The target was a bacterial cupin.

Target sequence: MRPGELSDSESKPEARLRAEGLDPSAWSNGPGERYDAHVHGYDKVIVVDTGSIAFGLPEWNEVVDLVAGDRLELPAATRHDAVVGPLGVRCLEAHLPAGSLRAVVHRPAGGW

Starting minibinder: SPELYAMMTPRLREFHAELREIIDSGGDPQALARRAAEEKAEWARQPFTPRERRVFQLIYEEALGEVAP

The predicted pose of the binder on its target:
């Protein structure tokens, strides 16, 4: 192992988020897990590393499907639910102070 | 939030405290959902008014946001 090699735990999306000045952390959930509607008091950026997750936006009757490489920007106080895809999901998530994001924005892989 | 807490009756404050305890003990989103369902099951015997049900829902959604994606 050469000096200065990155740990094998840091993924490409994690490094990209850090390059933006964000402080990401990883989480994973199992296939088909569901989360009732809720809100956060902070803005967040989510990137799917592996698998998939769908975020429902009941106030607009919309669903945002995220697959590997996709990014979601989710402002504070946005009511949402979630369903984890059939192969599970691993996500990278970073928080921002409320008011940092202006809107829900979905950025497909290659678009960010 | 202080605004939400100000809207709570004593029974709603007990529910809020129970959800807080679940979170502080490392409880997951499903544990919060189960406790909320248990409280709703009591509505037939000890109903909440429509206003109280709205506050109940806000308490639940805020708590869930501490432990869910």
């Amino acid at each position: 192992m050469r000096p200065g090699e990155l740990s094998d735990s840091e993924s490409k999306p994690e490094a990209r988020l850090r390059a933006e000045g964000l402080d990401p952390s990883a989480w994973s959930n199992g296939p088909g897990e569901r989360y009732d509607a809720h809100v956060h008091g902070y803005d967040k950026v989510i990137v799917v590393d592996t698998g998939s997750i769908a975020f429902g936006l009941p106030e607009w009757n919309e669903v945002v499907d995220l697959v590997a490489g996709d990014r979601l920007e989710l402002p504070a106080a946005t009511r949402h639910d979630a369903v984890v895809g059939p192969l599970g999901v691993r996500c990278l998530e970073a928080h921002l102070p409320a008011g940092s994001l202006r809107a829900v924005v979905h950025r497909p892989a290659g678009g960010w | 939030s202080p605004e939400l807490y100000a809207m709570m009756t004593p029974r709603l404050r007990e529910f809020h405290a129970e959800l807080r305890e679940i979170i502080d003990s490392g409880g997951d989103p499903q544990a919060l959902a189960r406790r909320a369902a248990e409280e709703k099951a009591e509505w037939a015997r000890q109903p909440f008014t429509p206003r109280e049900r709205r506050v109940f829902q806000l308490i639940y959604e805020e708590a869930l946001g501490e432990v869910a994606p």

All structures here came from modelling, and their effects on binding were computed rather than measured.

Round 1 tried Q57W+P69R, which was predicted to bind far worse than the starting design. The binder's terminal Pro69 had nestled against the target's Trp27, Tyr35 and Phe55, with its backbone hydrogen-bonded to His38, His40 and His80. Binder Gln57, on helix 4, had only grazed target Arg79. The variant could not be placed reliably. A long, charged arginine may be a poor substitute for a compact ring among those aromatics, though the tryptophan could share the blame.

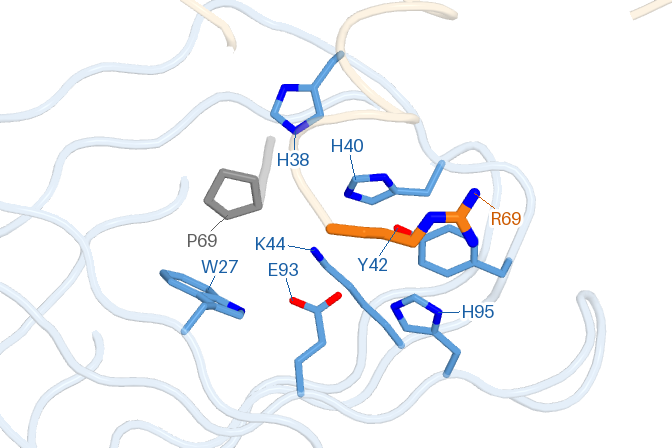
P69R overlaid on the earlier pose, with the old side chain gray, the new one orange and target residues, including Trp27, His38 and His40, blue. Dashes in these pictures mark polar contacts in a single prediction; only those that persist from model to model count as bonds in the text.

In round 2, Q30R+A68E was expected to hurt badly. Binder Ala68, in the tail, had rested against target Tyr35 and His38, while Gln30 on helix 3 had brushed target Arg34 and Tyr35. No dependable binding arrangement emerged, perhaps because glutamate brought bulk and charge to a spot suited to a methyl group.

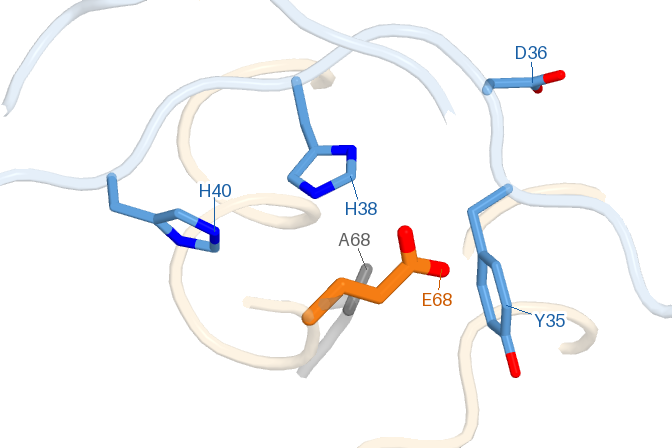
A68E overlaid on the earlier pose, near target Tyr35, Asp36, His38 and His40.

With S1N+I23A in round 3, predicted binding was much weaker. Neither the binder's N-terminal Ser1 nor Ile23 in helix 2 had made steady contact with the target, so contacts did not explain why the placement became uncertain.

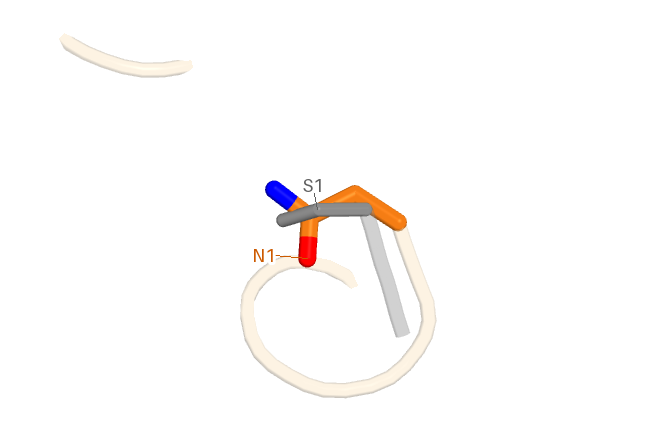
S1N overlaid on the earlier pose, with no target residue close enough to draw.

Round 4's Y60F+P69V was predicted to weaken binding sharply. On binder helix 4, Tyr60 had both leaned on and hydrogen-bonded to target Asp36, and phenylalanine lacks the hydroxyl for such a bond. Valine kept the binder's tip nonpolar but gave up proline's ring and its restraint on the backbone. Either loss could have left the complex ill-defined.

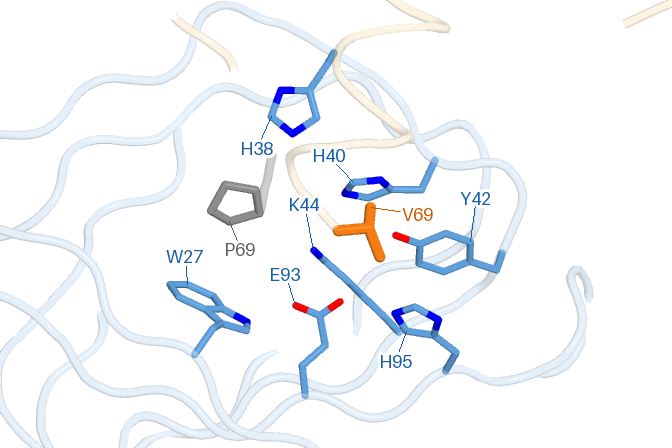
P69V overlaid on the earlier pose, with target residues including Trp27, His38 and His40.

Round 5 brought L64S+P69E, and the variant was predicted to bind far worse. Leu64, on binder helix 4, had lain against target Asp36 and His38. Serine offered much less surface to cover them, and glutamate put an extra charge where Pro69 had met the target's aromatic rings. Both plausibly contributed to the lack of a convincing fit.

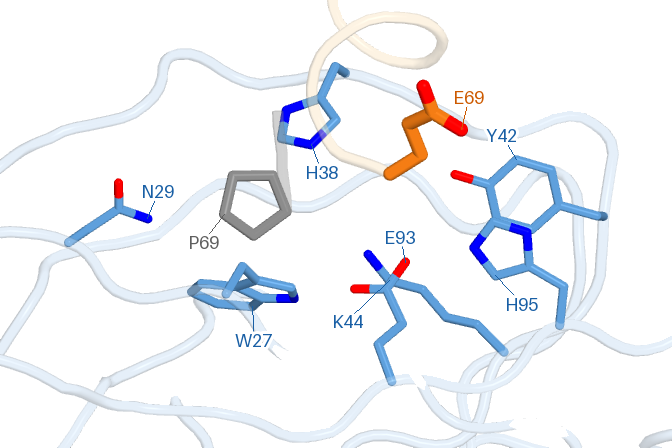
P69E overlaid on the earlier pose, with target residues including Trp27, His38 and Lys44.

In round 6, E61H+G65M was expected to hurt greatly. Both substitutions fell on binder helix 4. Glu61 had formed a salt bridge with target Arg79 while touching Ala37 and His38, and Gly65 had made a backbone hydrogen bond to target His40. Histidine removed the negative charge, and methionine may have crowded a close backbone approach. The variant had no reliable placement.

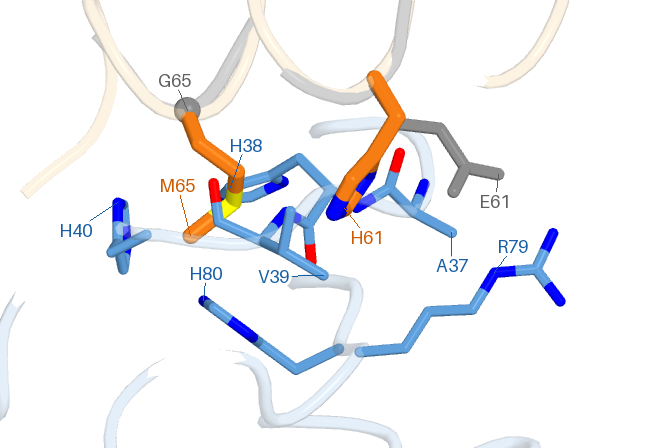
E61H+G65M overlaid on the earlier pose, with target residues including His38, His40 and Arg79.

Predicted binding for round 7's L64F+P69S was much weaker. Phenylalanine kept binder position 64 hydrophobic, but its broad ring may not have fitted against target Asp36 and His38 as leucine had. Serine also took away the terminal proline ring, so the unsettled complex could not be pinned on either substitution.

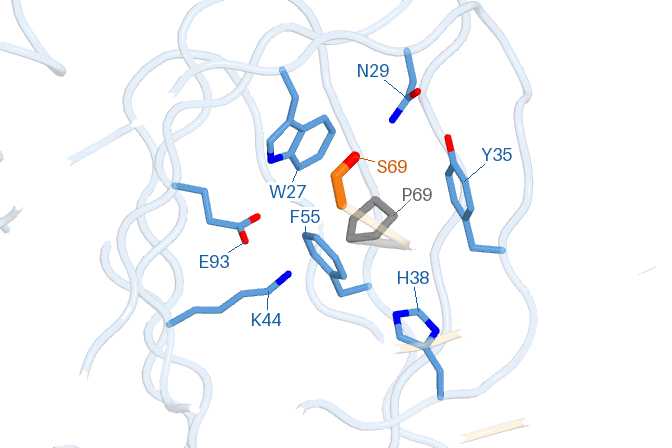
P69S overlaid on the earlier pose, with target residues including Trp27, Tyr35 and Phe55.

Round 8 tested A33S+E61V, which was predicted to weaken binding severely. Binder Ala33, on helix 3, had only skimmed target Asp36. Valine at binder position 61 could not pair with the charge of target Arg79, which offered the more obvious, though unproven, reason that no clear fit was found.

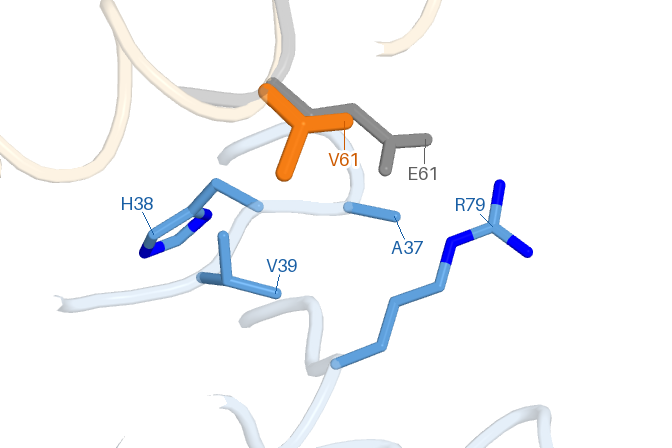
E61V overlaid on the earlier pose, near target Ala37, His38, Val39 and Arg79.

E61N+G65S, in round 9, was predicted to bind far worse. Asparagine is polar, but shorter than glutamate and neutral, so it could not reproduce the salt bridge to target Arg79. Serine added a side chain where the binder's backbone had approached target His40. The modelled complex was too uncertain to show any replacement contacts.

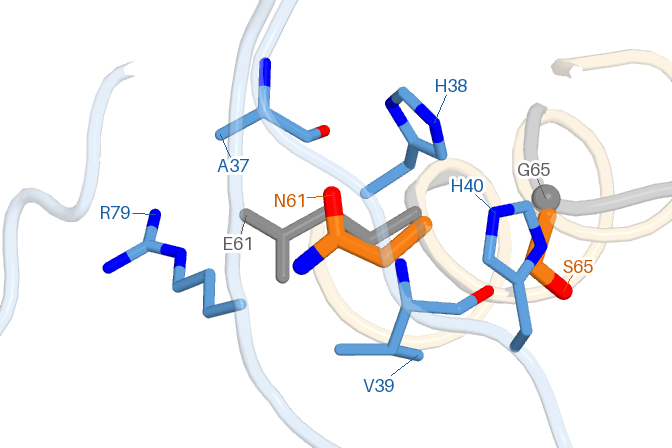
E61N+G65S overlaid on the earlier pose, with target residues including His38, His40 and Arg79.

Round 10 combined E61K+L64A, a pair expected to hurt considerably. Lysine reversed the charge facing target Arg79, probably turning attraction into repulsion, and alanine trimmed away most of the side chain that had covered target Asp36 and His38. The binder no longer had a well-defined seat.

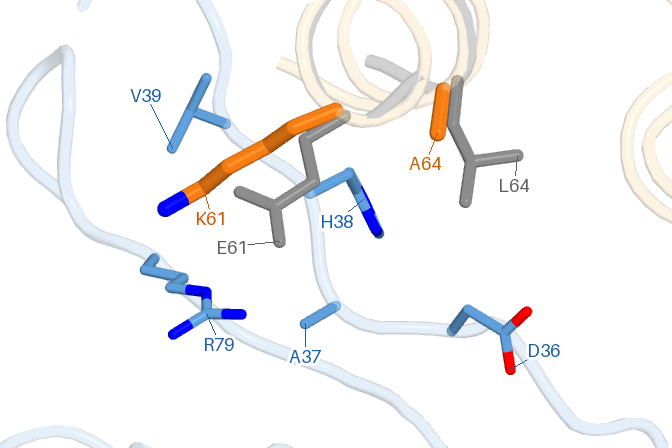
E61K+L64A overlaid on the earlier pose, with target residues including Asp36, His38 and Arg79.

For P29R+G65S in round 11, predicted binding was far weaker. Pro29 on binder helix 3 had sat against target Tyr35, and arginine traded that small, rigid surface for a flexible, charged one. Serine may also have disturbed the backbone bond to target His40. Without a trustworthy placement, neither idea could be checked.

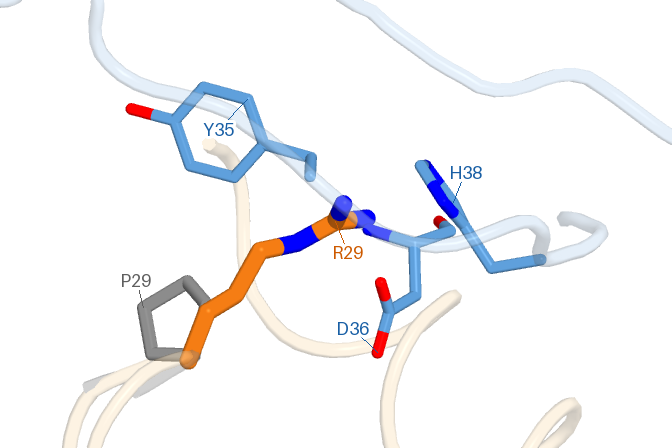
P29R overlaid on the earlier pose, near target Tyr35, Asp36 and His38.

In round 12, D24R+P47N was predicted to weaken binding greatly. Binder Asp24 in helix 2 and Pro47 in a loop had no lasting target contacts, leaving the loss of a clear fit unexplained.

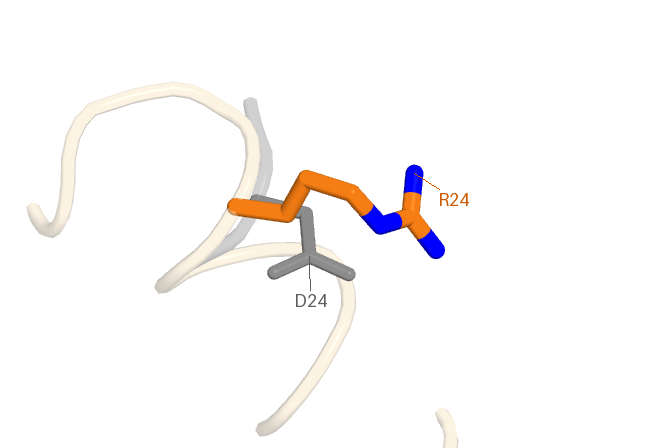
D24R overlaid on the earlier pose, with no target residue close enough to draw.

Round 13 introduced E61Y+L64Q, which was predicted to bind much worse, so the starting design remained the current lead. Tyrosine offered target Arg79 a ring in place of a negative charge, and glutamine made the surface facing target Asp36 and His38 more polar. Together they yielded no dependable arrangement.

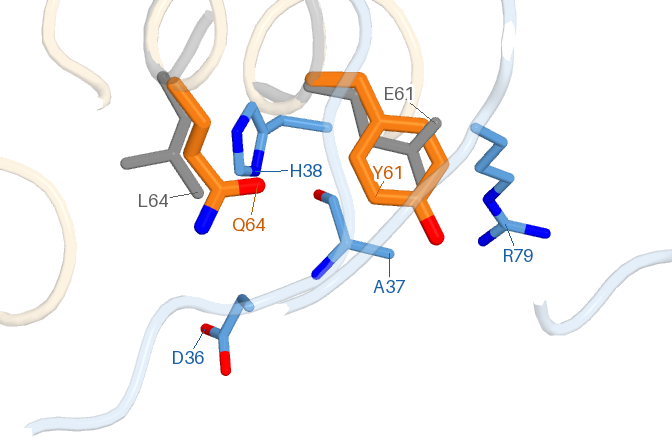
E61Y+L64Q overlaid on the earlier pose, near target Asp36, Ala37, His38 and Arg79.

In round 14, Q30P+E39K was predicted to strengthen binding greatly, and the variant became the current lead. Both substitutions lay on binder helix 3. Where Gln30 had brushed target Arg34 and Tyr35, Pro30 lightly touched target Asn29, Glu33 and Tyr35. Binder position 39 made no steady contact before or after.

The larger changes involved their neighbors. Binder Pro29 lost its contact with target Tyr35, binder Ala33 settled against that ring instead, and binder Arg34 gained a salt bridge to target Glu33. Proline restricts the backbone and is often tolerated near the start of a helix, so it may have altered how helix 3 met the target. The charge reversal at position 39 could also have mattered, and neither substitution was tested alone.

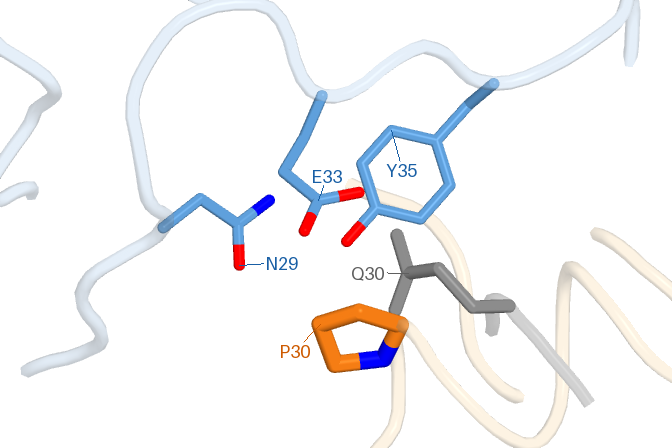
Q30P with the old binder overlaid on the new pose, near target Asn29, Glu33 and Tyr35.

Round 15 added E61I+P69Y to the current lead and was expected to hurt badly. Binder Glu61 had retained its salt bridge to target Arg79 and also shared a backbone hydrogen bond with target Val39. Isoleucine removed the charge, while tyrosine, despite being aromatic, may have been too large for proline's place beside target Trp27, Tyr35 and Phe55. The variant could not be positioned with confidence and was dropped.

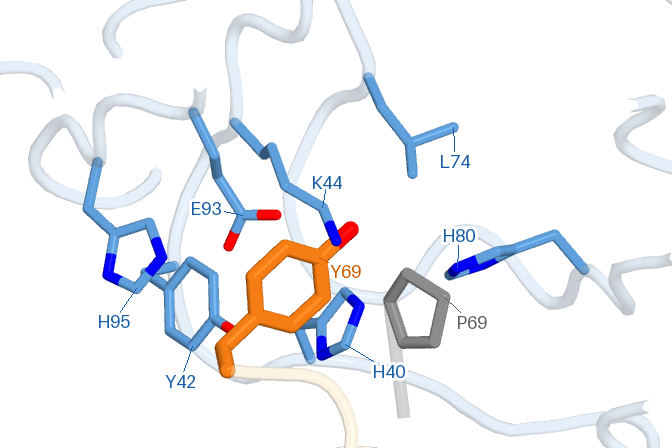
P69Y overlaid on the earlier pose, with target residues including His40, Tyr42 and His80.

Round 16's E42A+A63L was predicted to bind better, and both substitutions were carried forward. Neither binder position, 42 on helix 3 or 63 on helix 4, touched the target steadily before or after, and binder Glu61 lost its contact with target Ala37. The contacts therefore did not explain the gain. Alanine and leucine both suit helices, so an effect on the binder's own fold was possible.

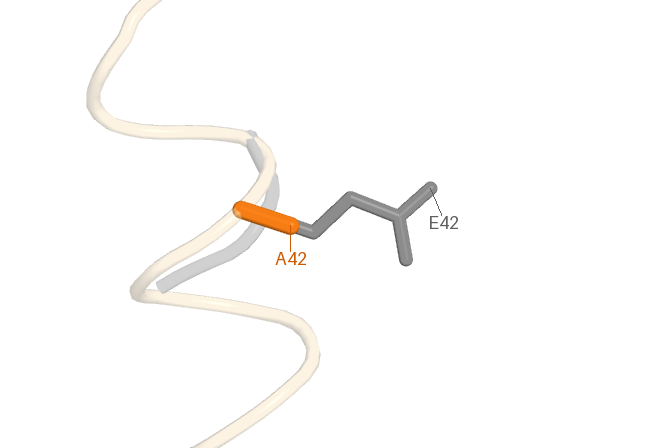
E42A, with no target residue close enough to draw.

With P30N+Y60K in round 17, predicted binding was far weaker than for the current lead. Binder Pro30 had by then come to rest against target Glu33, and Tyr60 still hydrogen-bonded to target Asp36. Lysine might in principle pair with that aspartate, but no convincing complex formed. Losing tyrosine's ring and hydroxyl, proline's rigidity, or both may have outweighed any attraction.

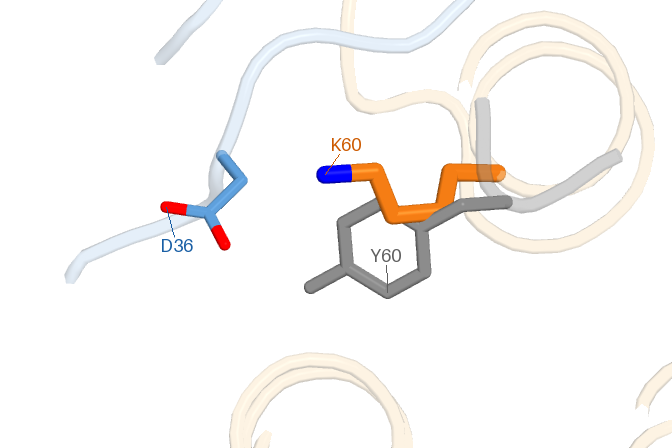
Y60K overlaid on the earlier pose, beside target Asp36.

Round 18 tried E62Y+P69K, which was predicted to bind much worse and was not kept. Glu62 on binder helix 4 had merely grazed target Val39, whereas Pro69 had been surrounded by target aromatics and histidines. The flexible, charged lysine seemed the likelier cause of the uncertain placement, although the pair was never separated.

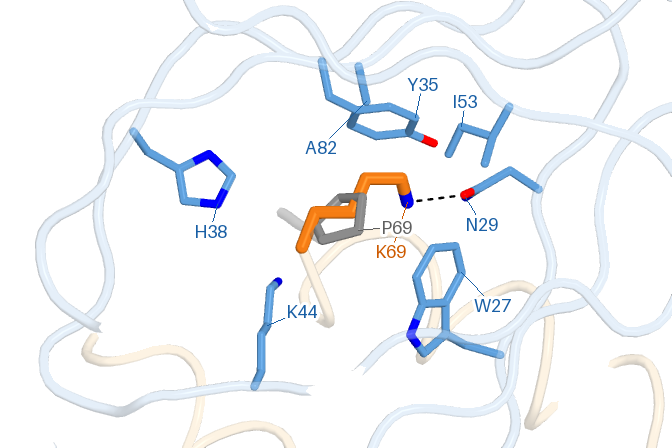
P69K, with target residues including Trp27, Tyr35, His38 and Lys44.

The best design overall came from round 16. It carried Q30P+E39K+E42A+A63L and was predicted to bind far better than the start, with a confidently modelled interface.

Final sequence: SPELYAMMTPRLREFHAELREIIDSGGDPPALARRAAEKKAAWARQPFTPRERRVFQLIYEELLGEVAP

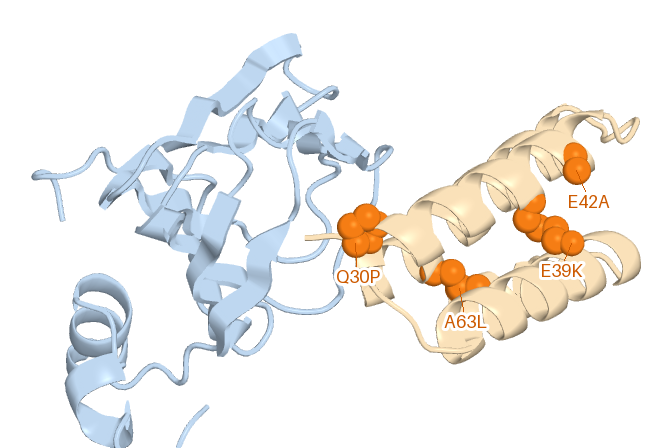
The whole final complex, with the target pale blue, the binder pale orange and side chains that differ from the start as orange spheres.

Against this cupin, the predictions favored a binder ending in small, nonpolar residues: Ala68 against target Tyr35 and His38, and Pro69 among Trp27, Tyr35 and Phe55, its backbone bonded to the nearby histidines. On binder helix 4, they favored Tyr60 to hydrogen-bond with target Asp36, a negative Glu61 opposite target Arg79, an aliphatic Leu64 over target Asp36 and His38, and a tiny Gly65 beside target His40. On helix 3, the preferred arrangement placed a rigid Pro30 and a positive Arg34 at target Glu33, with a small Ala33 against target Tyr35.

The predictions argued against replacing binder Pro69 or Glu61, since every variant that did so fared far worse, as did those altering positions 60, 64, 65 or 68. Substitutions always came in pairs, however, so these individual preferences remain inferences. Changes away from the interface also moved predicted binding in both directions, so a position without target contacts should not be assumed free to change.